User: The target is a putative PIN domain nucleic acid-binding protein from Electrothrix.

Target sequence: MIFFDTNVLVYAAITQDVNKQKISDRLIEEAVRDGTMTLSPLVISEFVFVLSKLKISRELIEAALALYEPFAKNAIEPSMVFEAAALCNDLGRGKSINDAVHLKFAEQYCRKIVTFDSDFKMFKKYSDCHIEILSV

Starting nanobody, numbered sequentially: QVQLVESGGGLVQAGGSLRLSCAASGIDENINFMGWYRQAPGKERELVAGIFTFVGSTYYADSVKGRFTISRDNAKNTVYLQMNSLKPEDTAVYYCAASYLGSLIVTYWGQGTQVTVSS

The predicted pose of the binder on its target:
């Protein structure tokens, strides 16, 4: 099972960077075909927020959610959030709370995390999940 | 070269039905979303219905839920839009569209087919 960070979905959805879009499209298609894609409710919330800020129409947002809904079936448990907060405190990085929640969610359900966010490098030492930071 | 060719448009009375077809040729294997947009005079083009081919998920705009059904014949690379209980406000040019799975940007457009619903 592979956890997809929000930025991968956004790069696939709209053309901000052609090369990042190509990589994102390929990884998403492979994971959807293999049934290995895992998303959290927080990823879905962040995705909708980004698309809304970009003024993407309601219809297009709803179509994208129809694609991703089957892969976002697990809840974020309160313990994941408290553990994420403790990790942020230990690292002195309170601003990284959402990324730490992604990490704790992925640890429960996944073996791998894919993201473009290089800030995930700081988590590699604190998790058994393989963190793949994508580059072009 | 990818081409999307729509057919099945026409004039119909309110309450009637039409079936649109979109035959795709030269399809890139990475095209995994197909859908229908429509554009009424003076309005922006809007997504009406879509299908994600190998997932099987579908989308319908609220204005057409329960009246329109999208389906696909994978062997023919053809997408159908069954339009029932048609209303005058369904009058528009209907466009077939194709894109990559996670993309919101349409990669290929058809030429459009006119649907006119008289009261």
């Amino acid at each position: 099972m592979i956890f997809f960070d929000t930025n991968v979905l956004v790069y696939a959805a709209i053309t901000q960077d052609v090369n990042k879009q190509k990589i994102s499209d390929r990884l998403i298609e492979e994971a959807v075909r293999d049934g290995t894609m895992t998303l959290s409710p927080l990823v879905i919330s962040e995705f909708v927020f980004v698309l809304s800020k970009l003024k993407i129409s309601r219809e297009l947002i709803e179509a994208a959610l129809a694609l991703y809904e089957p892969f976002a079936k697990n809840a974020i448990e309160p313990s994941m959030v408290f553990e994420a907060a403790a990790l942020c405190n230990d690292l002195g990085r309170g601003k990284s709370i959402n990324d730490a929640v992604h990490l704790k969610f992925a640890e429960q359900y996944c073996r791998k995390i894919v993201t473009f966010d290089s800030d995930f490098k700081m988590f590699k030492k604190y998790s058994d999940c393989h963190i793949e930071i994508l580059s072009v | 070269q990818v081409q999307l060719v729509e057919s099945g448009g026409g004039l119909v009375q309110a309450g009637g039905s039409l079936r649109l077809s979109c035959a795709a040729s030269g399809i890139d294997e990475n095209i995994n979303f197909m859908g229908w947009y429509r554009q009424a005079p003076g309005k922006e083009r809007e997504l009406v219905a879509g299908i994600f081919t190998f997932v099987g998920s579908t989308y319908y705009a609220d204005s057409v839920k329960g009246r329109f059904t999208i389906s696909r014949d994978n062997a023919k690379n053809t997408v159908y839009l069954q339009m029932n209980s048609l209303k005058p406000e369904d009058t528009a040019v209907y466009y077939c569209a194709a894109s990559y799975l996670g993309s919101l940007i349409v990669t290929y457009w058809g030429q459009g087919t006119q649907v006119t619903v008289s009261s």

Expert: All structures and binding changes here are computed predictions, not measurements.

User: Would editing binder Phe54 to Arg and Gly102 to Asp make predicted binding weaker or stronger?

Expert: Much weaker, the prediction says. Originally, Phe54 in CDR2 packs against target Glu29, Val32 and Arg33, while Gly102 in CDR3 grazes target Ala12, Ala13, Leu67 and Tyr68. With both charges added, no reliable pose emerges, and either edit could be responsible.

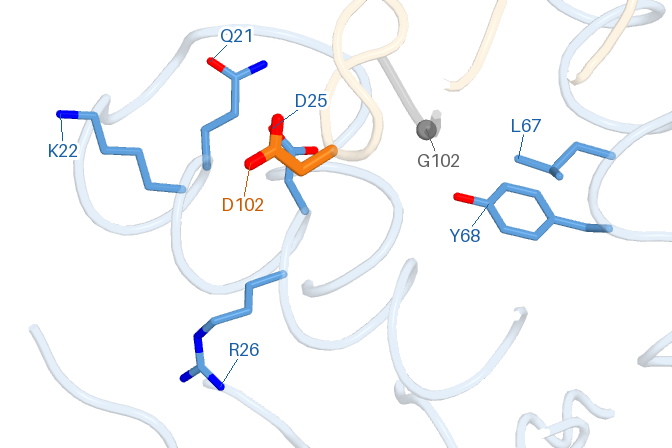
Gly102 to Asp overlaid on the earlier pose near target Asp25, Leu67 and Tyr68, with the old side chain gray, the new orange and the target blue. In every panel, a dashed line is a polar contact in that particular model; some don't hold up in repeat predictions, and the text doesn't count them.

User: Are Asn30 to Lys and Leu104 to Val expected to strengthen binding?

Expert: No, they probably weaken it. In CDR1, Lys30 loses a faint contact with target Glu29. In CDR3, Val104 keeps leucine's backbone hydrogen bond to target Ala13 and packing on Ile56 and Leu60, but misses Leu51, so it may be too short.

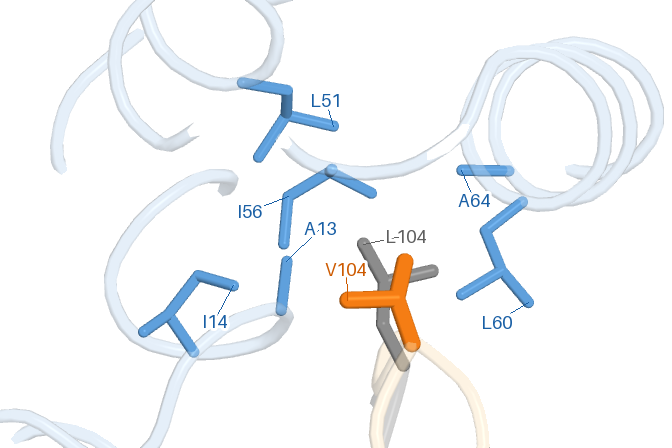
Leu104 to Val beside target Ala13, Leu51, Ile56 and Leu60.

User: Does Gly102 to Asp alone weaken the modelled interaction?

Expert: Yes, the predicted loss is large, with no dependable pose. The largely nonpolar target surface beside this glycine probably suits a charged side chain poorly.

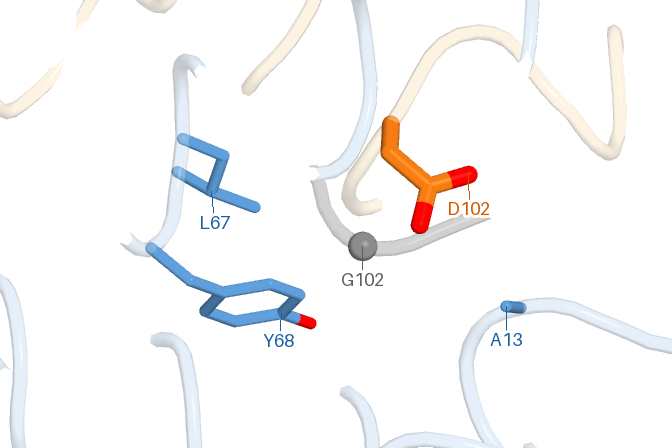
Gly102 to Asp beside target Ala13, Leu67 and Tyr68.

User: Is a mutant with Leu101 to Ile and Ile105 to Leu predicted to bind weaker or stronger?

Expert: Weaker, most likely. In CDR3, Ile101 retains leucine's contacts with target Glu29, Val32 and Leu67. Leu105, however, gives up packing on target Ile14 and only brushes Ala13 and Thr15, which may explain the decline.

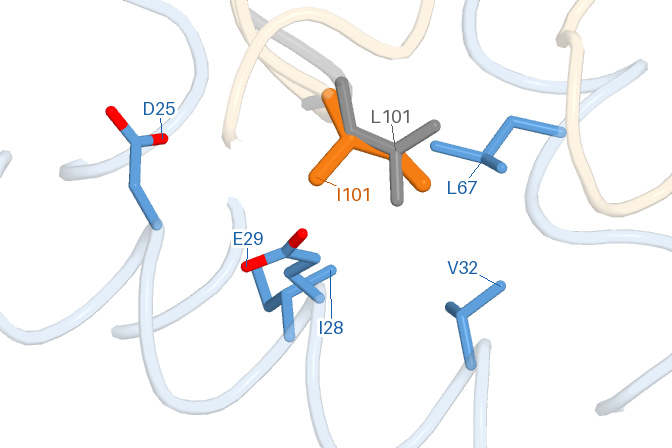
Leu101 to Ile beside target Glu29, Val32 and Leu67.

User: Is Ser57 to Thr expected to strengthen binding?

Expert: Yes, likely, and this mutant becomes the baseline. The CDR2 serine hydrogen-bonds to the backbone of target Ala66, whereas threonine, with its extra methyl, packs against that residue. Nonpolar contact seems more valuable here.

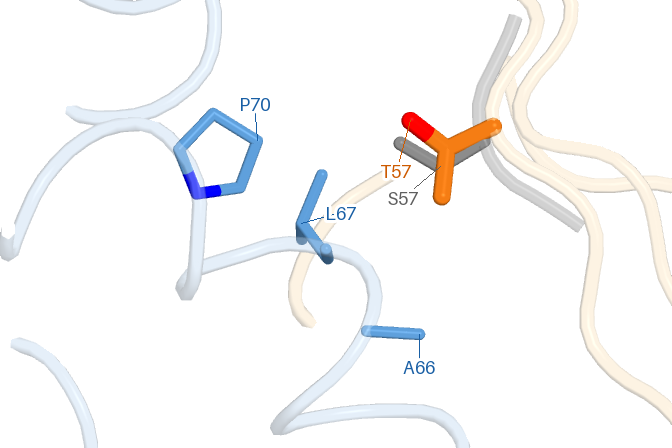
Ser57 to Thr beside target Ala66, Leu67 and Pro70.

User: Do binder Glu29 to Thr and Phe54 to Glu weaken the computed interaction?

Expert: Yes, it is predicted to weaken. The CDR1 position has only marginal contact before and after. Glu54 loses the ring's packing on target Glu29, Val32 and Arg33, merely grazing Arg33, which is the likelier cost.

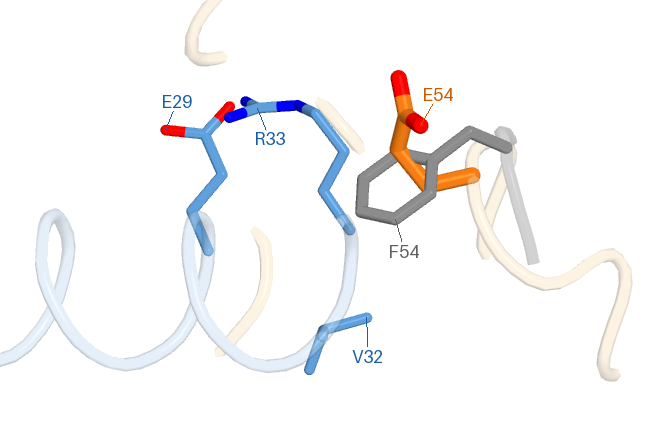
Phe54 to Glu beside target Glu29, Val32 and Arg33.

User: Would Phe54 to Leu with Gly102 to Asp make predicted binding weaker or stronger?

Expert: Weaker, most likely. Of the ring's target partners, Leu54 keeps only Val32. Asp102 settles against target Ala13, while binder Thr57 loses target Ala66. The contacts don't explain why this pair fares less badly than Asp102 alone.

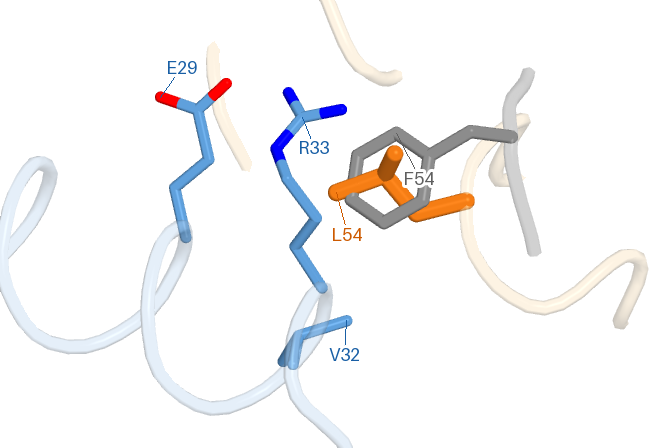
Phe54 to Leu beside target Glu29, Val32 and Arg33.

User: Is Ser103 to Gly expected to strengthen binding?

Expert: No, it probably weakens it. This CDR3 position trades light contact with target Ala12, Ala13 and Gln21 for a brush with Leu60. Binder Leu101 shifts from target Val32 toward Asp25 and Ile28, so glycine's flexibility may unsettle the loop.

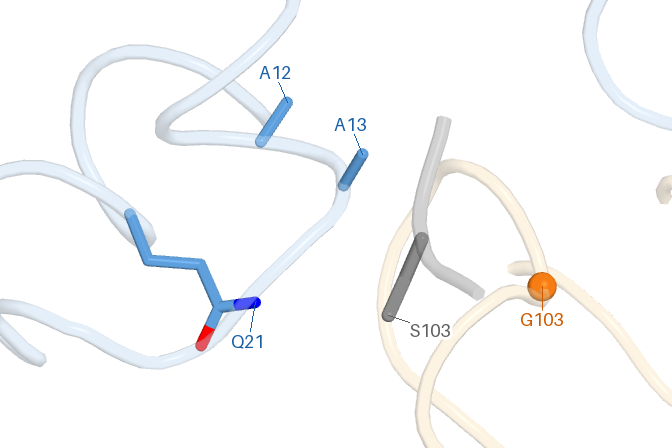
Ser103 to Gly beside target Ala12, Ala13 and Gln21.

User: Do Asn32 to Lys and Phe54 to Leu weaken the modelled interaction?

Expert: Yes, by prediction. Asn32 in CDR1 hydrogen-bonds to target Glu29 and Arg33. Lysine forms a salt bridge with Glu29 but sits near the like-charged Arg33, while Leu54 loses contact with target Glu29. Repulsion or lost packing could outweigh the bridge.

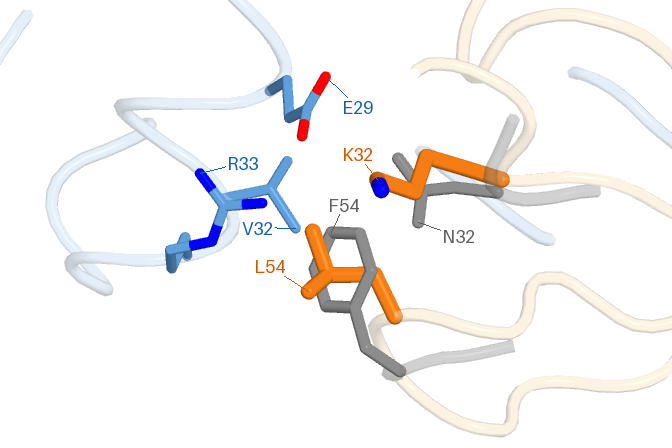
Phe54 to Leu and Asn32 to Lys beside target Glu29, Val32 and Arg33.

User: Is a mutant with Phe52 to Thr and Phe54 to Trp predicted to bind weaker or stronger?

Expert: Far weaker, most likely, with no convincing pose. Phe52 in CDR2 normally rests on target Leu67. Threonine may fall short of it, or tryptophan may crowd the target helix around Val32.

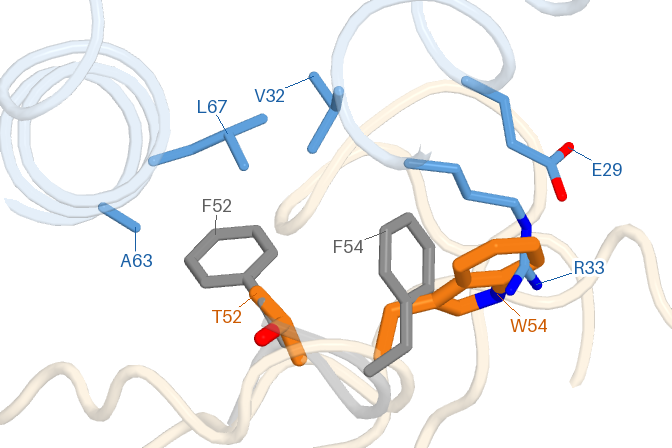
Phe52 to Thr and Phe54 to Trp overlaid on the earlier pose near target Val32, Arg33 and Leu67.

User: Is Tyr59 to Arg expected to strengthen binding?

Expert: No, it probably weakens it greatly, leaving no trustworthy pose. This CDR2 tyrosine lies against target Glu59, Glu62 and Ala63 and hydrogen-bonds to Glu62. Despite those acidic neighbours, a positive charge apparently cannot replace the ring and hydroxyl.

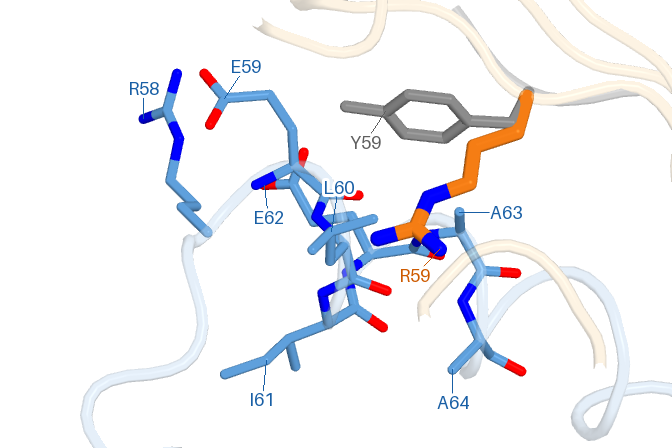
Tyr59 to Arg overlaid on the earlier pose near target Glu59, Glu62 and Ala63.

User: Do Leu101 to Val and Ser103 to Leu weaken the computed interaction?

Expert: Yes, sharply, in the prediction. Val101 leaves target Val32 and Leu67 for Asp25 and Ile28, and Leu103 moves onto target Ala63 and Ala64. Binder Leu104 loses its backbone bond to target Ala13, suggesting a displaced CDR3.

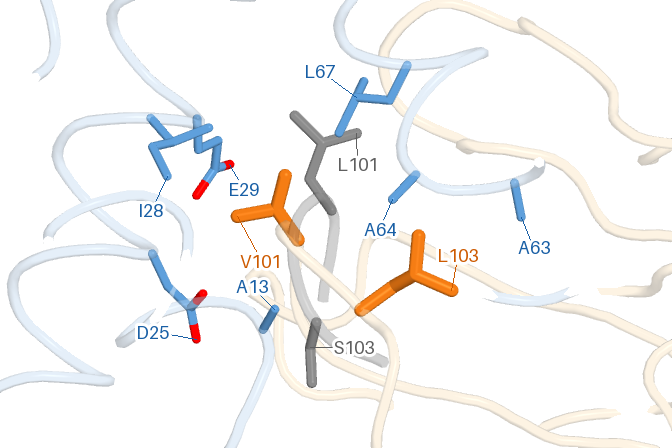
Leu101 to Val and Ser103 to Leu among target Asp25, Ile28, Ala63 and Ala64.

User: Would Gly102 to Leu with Leu104 to Pro make predicted binding weaker or stronger?

Expert: Weaker, most likely. Leu102 adds packing on target Ala12 and Asp25, but Pro104 loses target Leu51 and the backbone bond to Ala13. Proline has no amide hydrogen to donate, which may contribute.

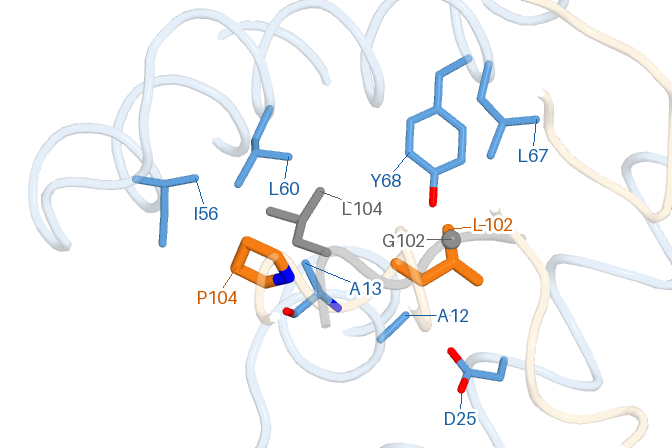
Gly102 to Leu and Leu104 to Pro among target Ala12, Ala13, Asp25 and Leu60.

User: Are Asn32 to Leu and Ile105 to Thr expected to strengthen binding?

Expert: No, they probably weaken it. Leu32 touches target Glu29 but cannot keep asparagine's hydrogen bonds, and Thr105 loses isoleucine's light contact with target Ala13, Ile14 and Thr15. Either loss could matter.

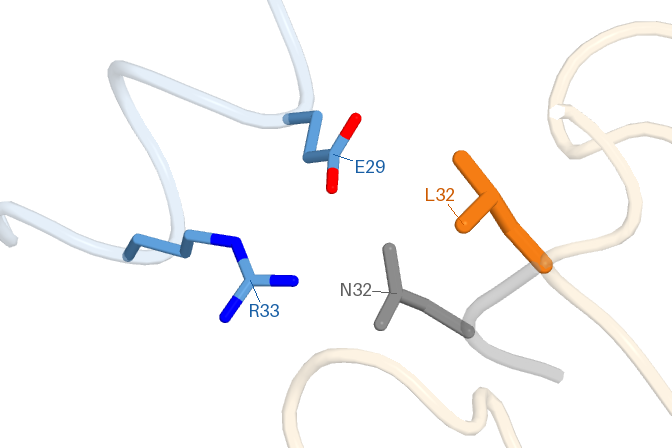
Asn32 to Leu beside target Glu29 and Arg33.

User: Do Phe52 to Tyr and Tyr100 to Arg weaken the modelled interaction?

Expert: No, it is predicted to tighten, and both edits enter the baseline. Tyr52 stays on target Leu67 and adds a hydrogen bond to the Ala63 backbone. In CDR3, where Tyr100 hardly reaches target Asp25, arginine forms a salt bridge with it and hydrogen-bonds to target Gln21 and the Ala12 backbone. Both plausibly help.

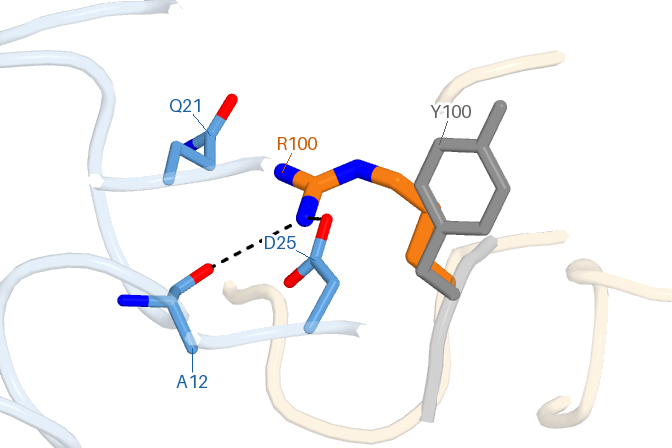
Tyr100 to Arg beside target Ala12, Gln21 and Asp25.

User: Is a mutant with Val55 to Ile and Thr57 to Val predicted to bind weaker or stronger?

Expert: Stronger, most likely, so this becomes the baseline. In CDR2, the longer Ile55 turns a glancing contact with target Val32 into packing. Val57 stays against target Ala66, with a methyl replacing threonine's hydroxyl. Together they probably match these nonpolar spots better.

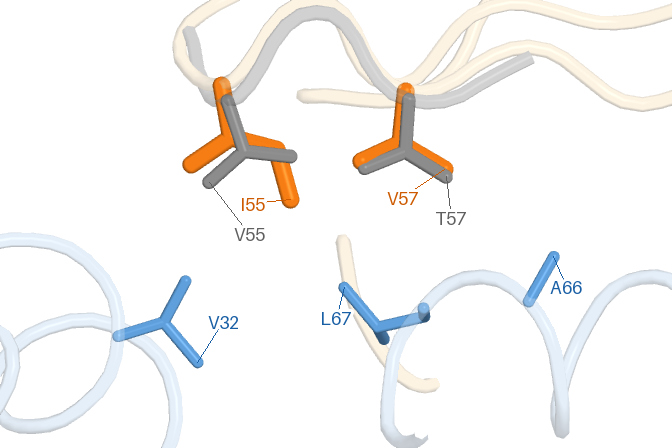
Val55 to Ile and Thr57 to Val beside target Val32, Ala66 and Leu67.

User: Are Thr58 to Ile and Leu101 to Asn expected to strengthen binding?

Expert: No, they probably weaken it greatly. Ile58 in CDR2 loses only a faint contact with target Ala66. The polar Asn101 abandons target Glu29, Val32 and Leu67 to hydrogen-bond with Gln21, and binder Arg100 loses its salt bridge. That rearrangement seems the likelier cause.

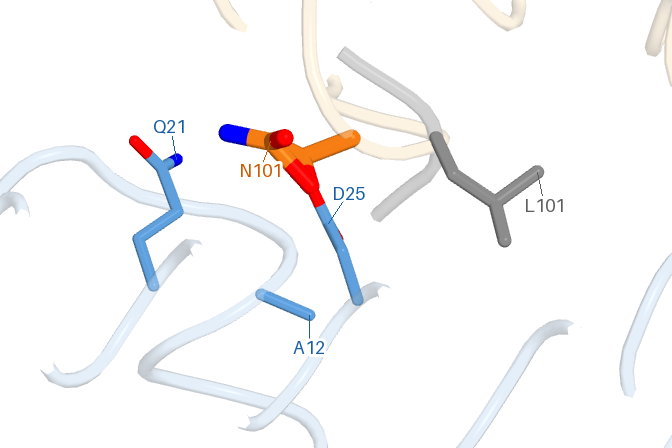
Leu101 to Asn near target Ala12, Gln21 and Asp25, with the old binder overlaid on the new pose.

User: Do Leu101 to Met and Leu104 to Met weaken the computed interaction?

Expert: No, the predicted interaction is essentially unaffected, and the baseline stays. Met101 keeps target Val32 and Leu67 but drops Glu29. Met104 retains leucine's contacts, including the backbone bond, and adds target Ile14. Flexible nonpolar chains appear to be adequate substitutes.

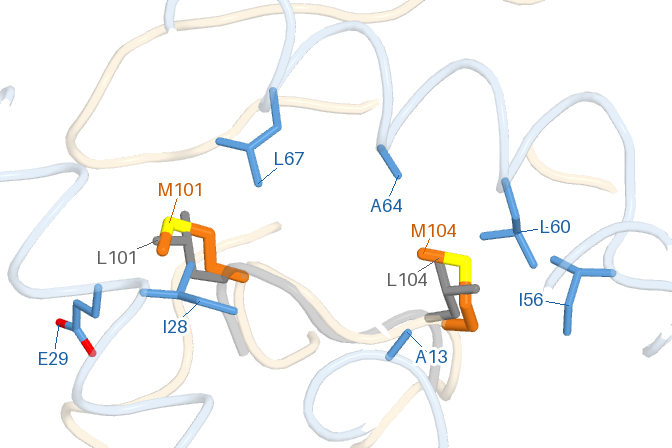
Leu101 to Met and Leu104 to Met among target Ala13, Ile56, Leu60 and Leu67.

User: Which design is best overall, and what does this target want?

Expert: The best carries Phe52 to Tyr, Val55 to Ile, Ser57 to Val and Tyr100 to Arg. It has a confidently modelled interface and is predicted to bind far better than the starting nanobody.

Final sequence: QVQLVESGGGLVQAGGSLRLSCAASGIDENINFMGWYRQAPGKERELVAGIYTFIGVTYYADSVKGRFTISRDNAKNTVYLQMNSLKPEDTAVYYCAASRLGSLIVTYWGQGTQVTVSS

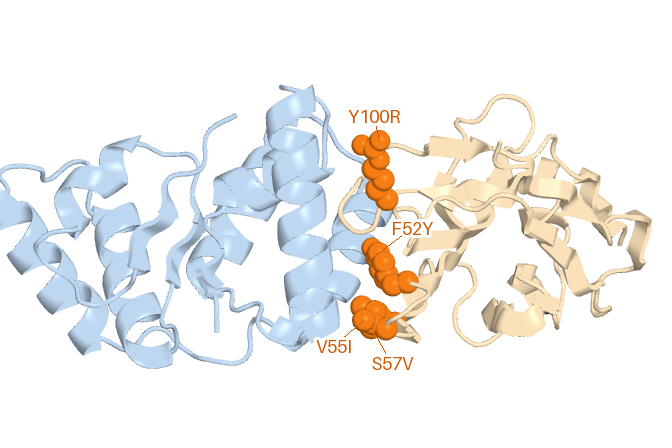
The final complex, with the target pale blue, the binder pale orange and the changed side chains as orange spheres.

The predictions favor leucine or methionine at binder positions 101 and 104. The first covers target Val32 and Leu67, and the second reaches target Leu51, Ile56 and Leu60 while its backbone bonds to Ala13. In CDR2, they favor aromatic rings: Tyr52 on target Leu67, Phe54 across target Glu29, Val32 and Arg33, and Tyr59 along target Glu59, Glu62 and Ala63. Nonpolar Ile55 and Val57 extend the packing to target Val32 and Ala66.

They also favor binder Arg100 facing target Asp25, Asn32 bonding to target Glu29, and retaining Gly102, Ser103 and Ile105 in CDR3. The clearest edits to avoid are Tyr59 to Arg, Gly102 to Asp and Ser103 to Gly. With less certainty, since these edits come in pairs, the predictions also disfavor replacing Phe54, putting a shorter or polar residue at 101, and using valine or proline at 104.